Target: phage head-tail adapter protein from Bacillales.

Target sequence: MLYDEFPHTVKIKEEKSVSNGSGGSTKRWEVTSEFECFMDSPSSSRLVEMKQLGVSFHRDMYYPYGIEIPVKARIEFEGVEYTAAGDAEDQGGMNEIMRLPLKRV

Starting minibinder sequence: SGMTIEERRRALEEIIAILDELLEEPRDPGVREKIRDNREYAQYLLDGIEDHSPRMFVFARRILRRYIRLLRELIAWE

Co-folded model of the target and the binder:
């Protein structure tokens, strides 16, 4: 595993239904996990290439292989929330680093 | 003092040259695919060299050098 090269931390948030104490429920976003990653700004050429495939996104998150990110999760970084803009890809096929494009909410 | 943009360009070009050398010989298709994936990533970094931060360059170069070492081990196992 690539160890100290992950300088950033993100919070994984999931929407949960919680009781409001009056017999009803409300929805709230709760932090369900947290992990270290590298939050990168993609190059201009990558932004254009992905846009041609119908994908608009703002960040590339590089993170350890094996961490599962729920389909409907929000990823919070420095107070900004993102959702997955596409599929995670195994960078280099070595089962060590994943890359996930993220779209700002 | 850290690397200049031209020094970073040279380092990425060296990585690409190594990966191109590994592609010159017949290999297992899965290993060849891994070599090409890493070459594409190195080319991505080179094409956007002015867009990426020095911290991203350090991160990515270390990954690529590690992966070249792992690829050579996979090749030797064949």
């Amino acid at each position: 595993m690539l160890y100290d090269e992950f300088p950033h931390t993100v919070k994984i948030k999931e929407e949960k239904s919680v009781s409001n104490g009056s017999g009803g429920s409300t929805k709230r976003w709760e932090v369900t996990s947290e992990f270290e990653c590298f939050m990168d700004s993609p190059s201009s050429s990558r932004l254009v290439e992905m846009k041609q495939l119908g994908v608009s996104f703002h960040r590339d998150m590089y993170y350890p292989y094996g961490i599962e990110i729920p389909v409907k999760a929000r990823i919070e970084f420095e107070g900004v929330e993102y959702t997955a803009a596409g599929d995670a890809e195994d960078q280099g096929g070595m089962n060590e680093i994943m890359r996930l494009p993220l779209k700002r909410v | 003092s850290g690397m200049t943009i031209e020094e970073r360009r040279r380092a990425l070009e060296e990585i690409i040259a190594i990966l191109d050398e590994l592609l010159e010989e017949p290999r297992d298709p899965g290993v060849r695919e891994k070599i090409r994936d890493n070459r594409e990533y190195a080319q991505y970094l080179l094409d956007g060299i002015e867009d990426h931060s020095p911290r991203m360059f350090v991160f990515a170069r270390r990954i690529l050098r590690r992966y070249i070492r792992l690829l050579r081990e996979l090749i030797a196992w064949e």

All structures and binding effects described here were computed, not measured, and remain predictions.

## Mutant 1: F to I at position 59

Binder F59, in helix 3, packed against target E5, F6, F38 and Y62. All told, the isoleucine mutant was predicted to bind far more weakly than the starting design. No reliable pose emerged, suggesting that a smaller, branched side chain could not fill this aromatic patch.

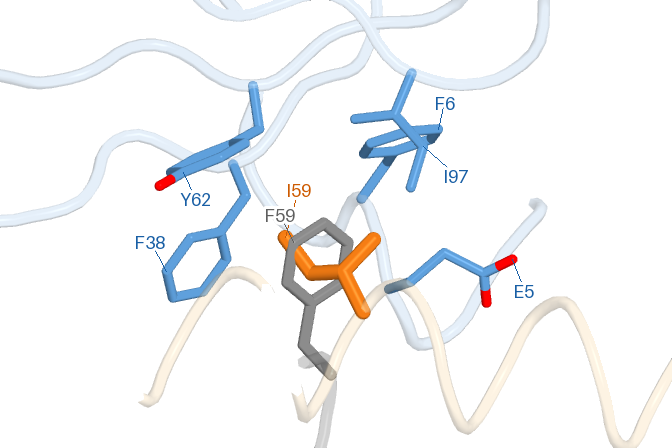
F to I at position 59 (old side chain gray, new orange), with target E5, F6, F38 and Y62 in blue. These views use one predicted model apiece and draw its polar contacts as dashes; only those that persist from model to model count as bonds in the text.

## Mutant 2: Y to H at position 44

Binder Y44, in helix 2, hydrogen-bonded to the target's S43 backbone and lay against S43 and R46. With histidine, modelled binding dropped sharply. The complex was poorly defined, perhaps because the shorter ring could not reach that backbone.

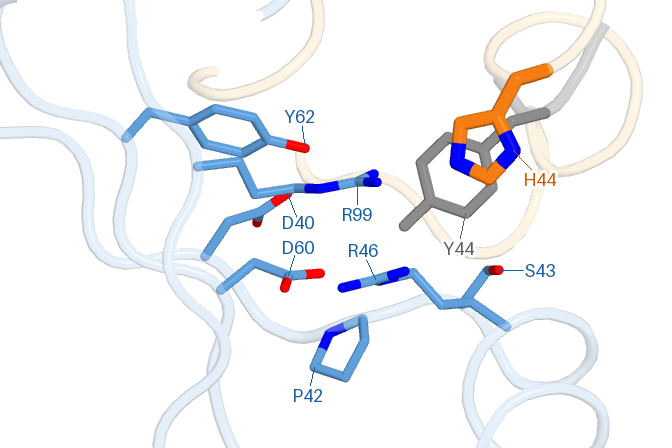
Y to H at position 44, with target S43 and R46.

## Mutant 3: F to P at position 59

Proline replaced the binder ring that rested on target E5, F6, F38 and Y62. The substitution greatly weakened predicted affinity and left no dependable pose. Like isoleucine, proline removed the aromatic ring, and it may also have distorted helix 3.

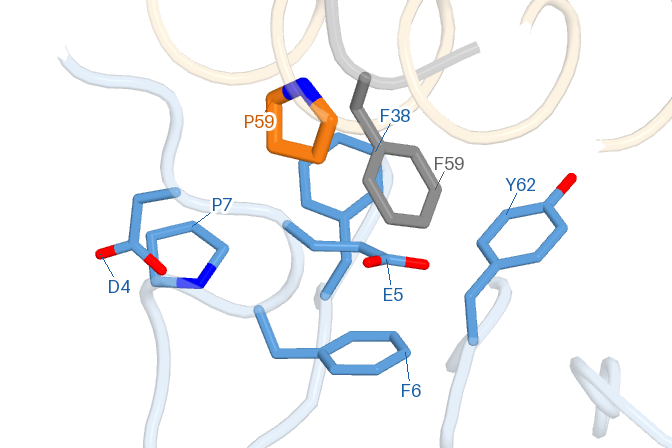
F to P at position 59, with target E5, F6, F38 and Y62.

## Mutant 4: Y to F at position 67

Binder Y67, in helix 3, contacted target G92, M94 and E96. In silico, the phenylalanine mutant's affinity fell far below that of the start, and its placement was uncertain. The hydroxyl appeared to matter, although the starting contacts did not explain why.

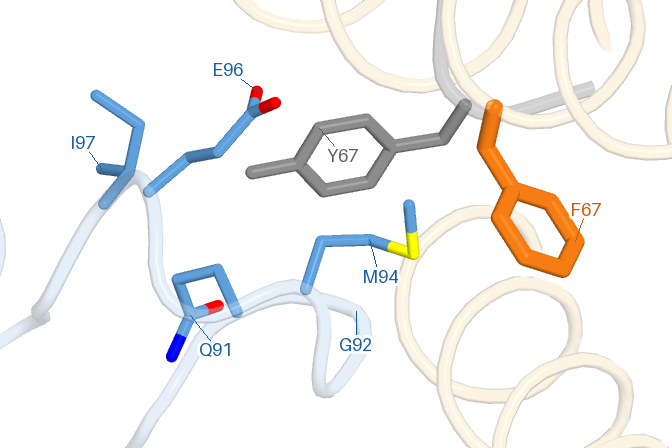
Y to F at position 67, with target G92, M94 and E96.

## Mutant 5: N to E at position 38

Binder N38, in helix 2, only grazed target G92. Overall, the glutamate mutant was expected to bind much more weakly. It had no convincing pose, possibly because a longer, charged side chain fitted poorly beside the target loop's backbone.

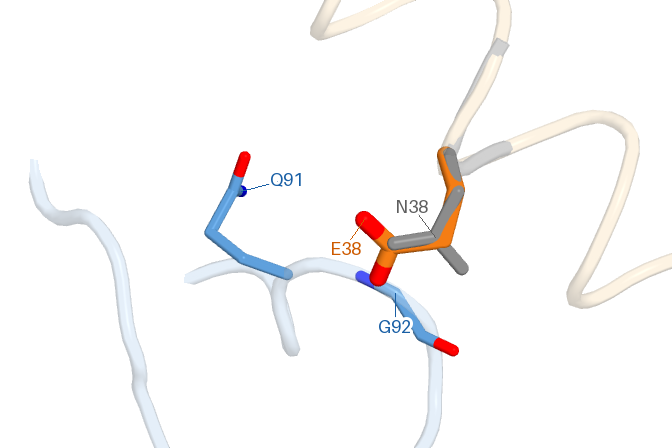
N to E at position 38, laid onto the earlier design's pose, with target Q91 and G92.

## Mutant 6: R to T at position 55, Y to E at position 67

In binder helix 3, R55 lay against target P7 and F38, and Y67 against G92, M94 and E96. When both were replaced, computed binding fell steeply, with no well-defined complex. Lost packing or repulsion between binder E67 and target E96 may have contributed, but the effects could not be separated.

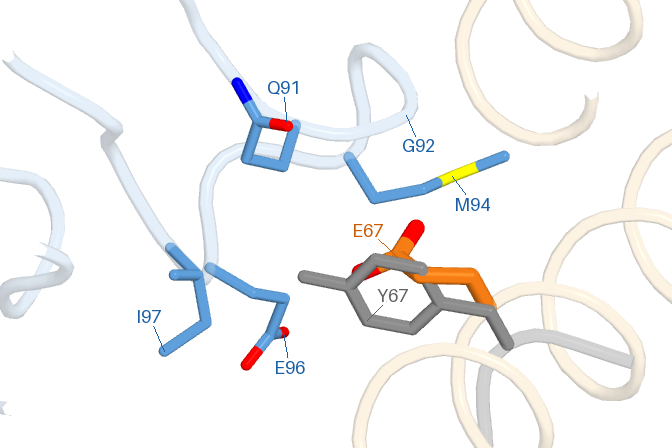
Y to E at position 67, with target G92, M94 and E96.

## Mutant 7: D to S at position 51

Binder loop residue D51 touched target S43 and hydrogen-bonded to the S44 backbone. Serine severely weakened predicted affinity, so the start remained the best design so far. The binder could not be placed reliably, and the short, neutral serine probably failed to replace the carboxylate's bond.

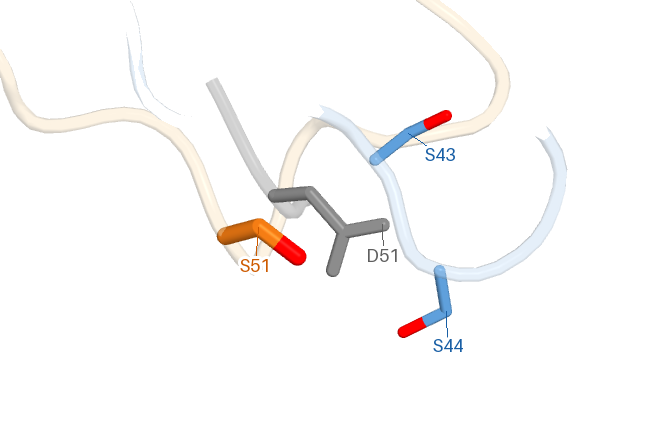
D to S at position 51, with target S43 and S44.

## Mutant 8: L to R at position 70

Binder L70, in helix 3, packed against target M94. In silico, affinity improved greatly with arginine, and this became the best design so far. R70 kept that packing, hydrogen-bonded to the M94 backbone and formed a salt bridge with target E96. Its long chain probably stood in for leucine while its charged tip reached polar partners. Elsewhere, binder Y41 gained contact with target Q91 and binder Y67 bonded to the target's I97 backbone, while binder R62 lost its salt bridge to target E5.

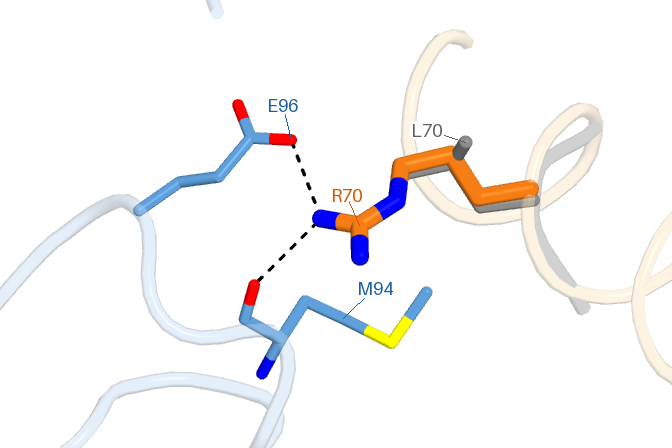
L to R at position 70, with target M94 and E96.

## Mutant 9: M to G at position 56

Binder M56, in helix 3, sat against target F38, D40 and Y62. The glycine mutant was predicted to bind far more weakly than the best design so far. G56 barely reached F38, binder R55 lost contact with F38, and binder Y41 lost its hydrogen bond to Y62. Gains at target Y3 and E5 apparently could not offset the missing side chain.

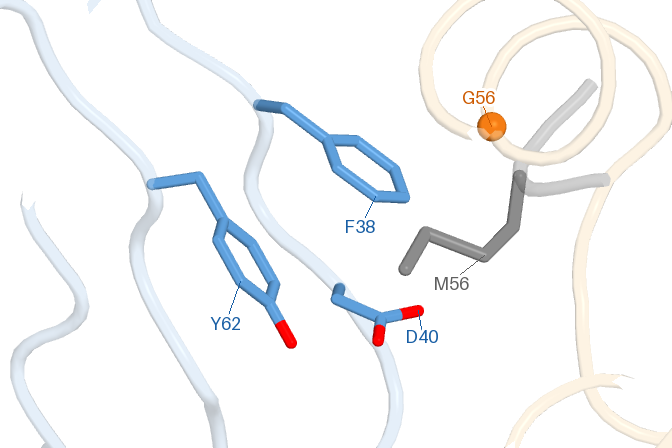
M to G at position 56, with target F38, D40 and Y62.

## Mutant 10: G to D at position 48

Binder loop residue G48 made only faint contact with target S43. With aspartate, modelled binding rose, and the substitution was carried forward alongside R70. D48 packed against S43 and hydrogen-bonded to target S43 and S45, likely anchoring the loop where glycine had offered no side chain.

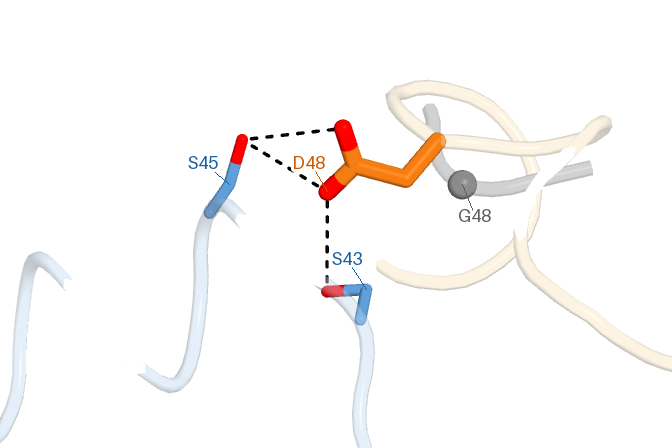
G to D at position 48, with target S43 and S45.

## Mutant 11: D to N at position 48

An amide replaced the binder carboxylate that bonded to target S43 and S45. This greatly weakened predicted affinity, and D48 was retained. N48 kept the S43 contacts but lost the S45 bond, suggesting that the site favored a negative charge or two acceptor oxygens. Binder Y41 also lost contact with target Q91, while binder I63 reached target L2.

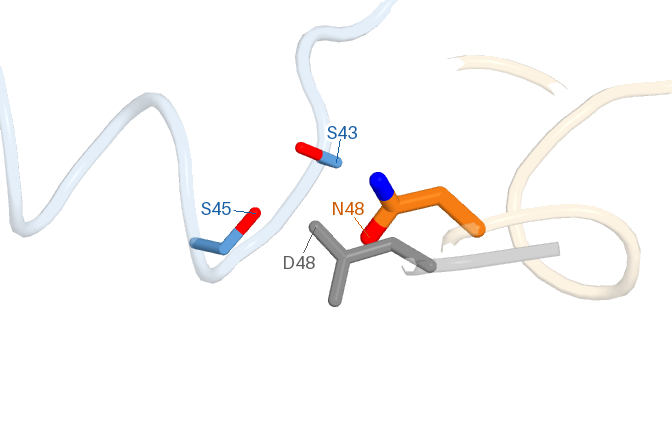
D to N at position 48, with target S43 and S45.

## Mutant 12: Y to R at position 44, R to V at position 70

Binder Y44 engaged target S43 and R46, while binder R70 engaged M94 and E96. In silico, the double mutant's affinity declined steeply relative to the best design so far, and no credible pose remained. Target R46 may have repelled the new arginine, and valine could not form R70's polar bonds, but neither substitution was tested alone.

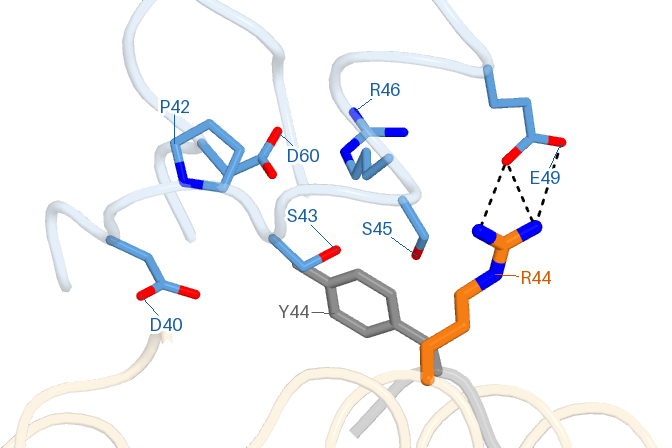
Y to R at position 44, with target S43 and R46.

## Mutant 13: P to A at position 26, Y to W at position 41

Binder loop residue P26 had no lasting target contact, whereas Y41, in helix 2, hydrogen-bonded to target Y62 and packed against Y62 and Q91. All told, the mutant was predicted to bind more strongly, and both substitutions were kept. W41 preserved tyrosine's contacts, and A26 made no stable ones. Binder Y67 lost its contact with target G92 and its bond to I97. The larger indole may have packed better, but the contacts did not establish which substitution helped.

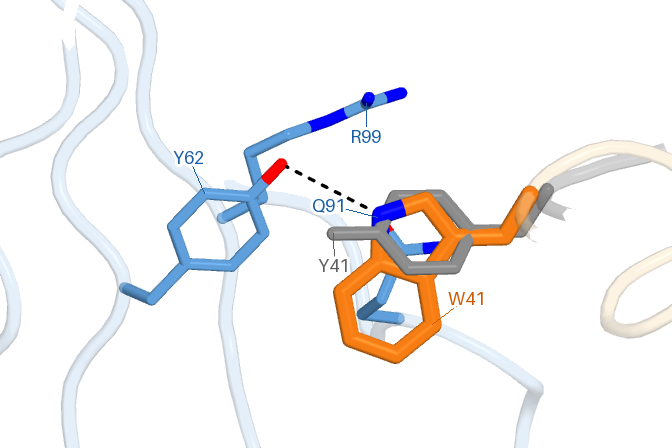
Y to W at position 41, with target Y62, Q91 and R99.

## Mutant 14: I to Y at position 63

Binder I63, in helix 3, rested on target I97. With tyrosine, modelled binding held about steady, and I63 stayed. Y63 hydrogen-bonded to target E5 and packed against E5, E96 and I97. Binder W41 and F59 also reached I97, but W41 lost its packing against target Y62, possibly cancelling the gains.

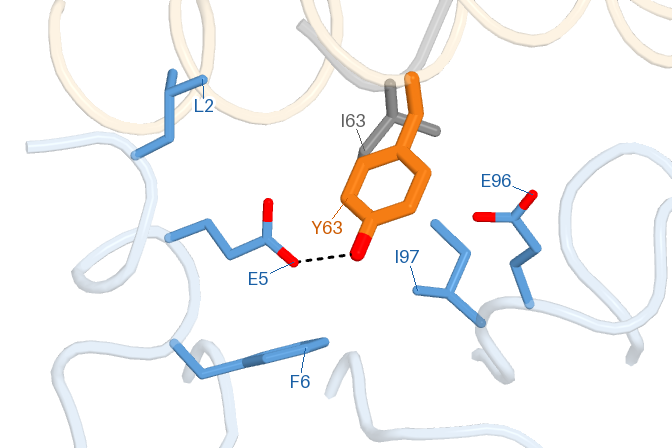
I to Y at position 63, with target E5, E96 and I97.

## Mutant 15: I to T at position 63

Threonine replaced the binder isoleucine beside target I97. The substitution left predicted affinity essentially unchanged and was not adopted. T63 still touched I97, now joined by binder F59, suggesting that side chains of varied size and polarity could supply this contact.

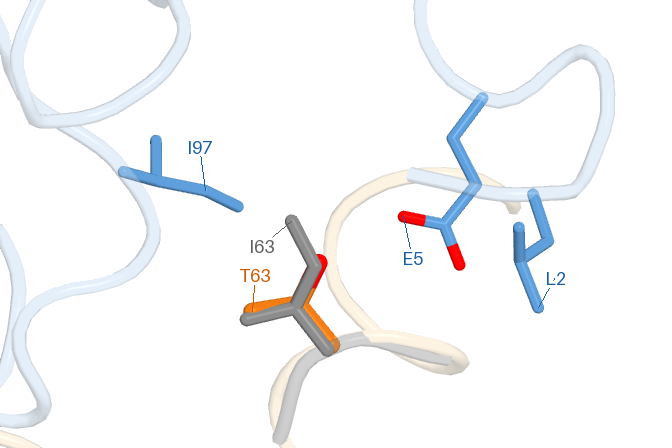
I to T at position 63, with target L2, E5 and I97.

## Mutant 16: L to V at position 74

Binder L74, in helix 3, only brushed target M94. In silico, the valine mutant's affinity was on par with the best design so far, which kept L74. V74 had no persistent target contact, so the position probably contributed little.

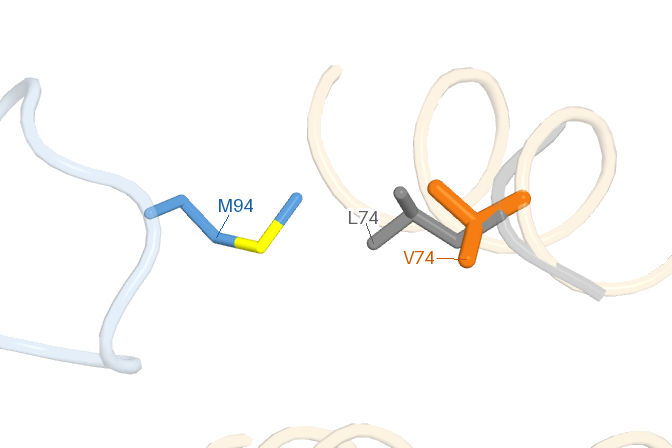
L to V at position 74, with target M94.

## Best design and target preferences

Best design overall: SGMTIEERRRALEEIIAILDELLEEARDPGVREKIRDNREWAQYLLDDIEDHSPRMFVFARRILRRYIRRLRELIAWE

This design combined L to R at position 70, G to D at position 48, P to A at position 26 and Y to W at position 41. It was predicted to bind far better than the start, with a confidently modelled interface.

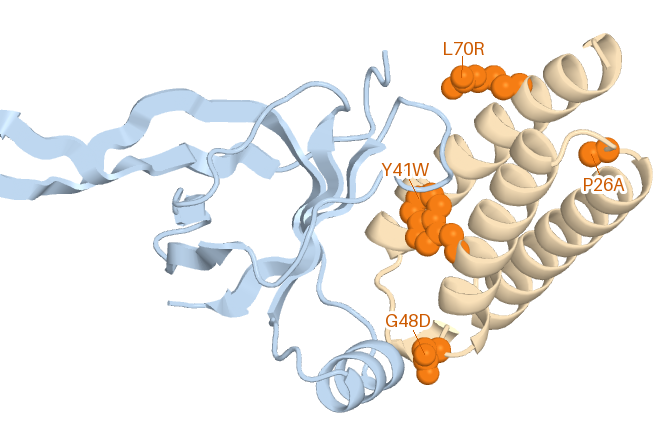
The final complex, with the target pale blue, the binder pale orange and side chains that differ from the start as orange spheres.

The predictions favored a binder that engaged three target regions. Around target F6, F38 and Y62, they favored aromatic F59, bulky hydrophobic M56 and a hydrogen-bonding ring at position 41. At target S43 to R46, they favored Y44 and carboxylates at positions 48 and 51. Along target G92 to E96, they favored neutral N38, Y67 with its hydroxyl, and R70, which combined packing with a salt bridge.

Binder positions 63 and 74 tolerated the substitutions tried. The predictions argued against shrinking binder residues 44, 56 or 59, neutralizing D48 or D51, removing the hydroxyl of Y67, or placing glutamate at position 38.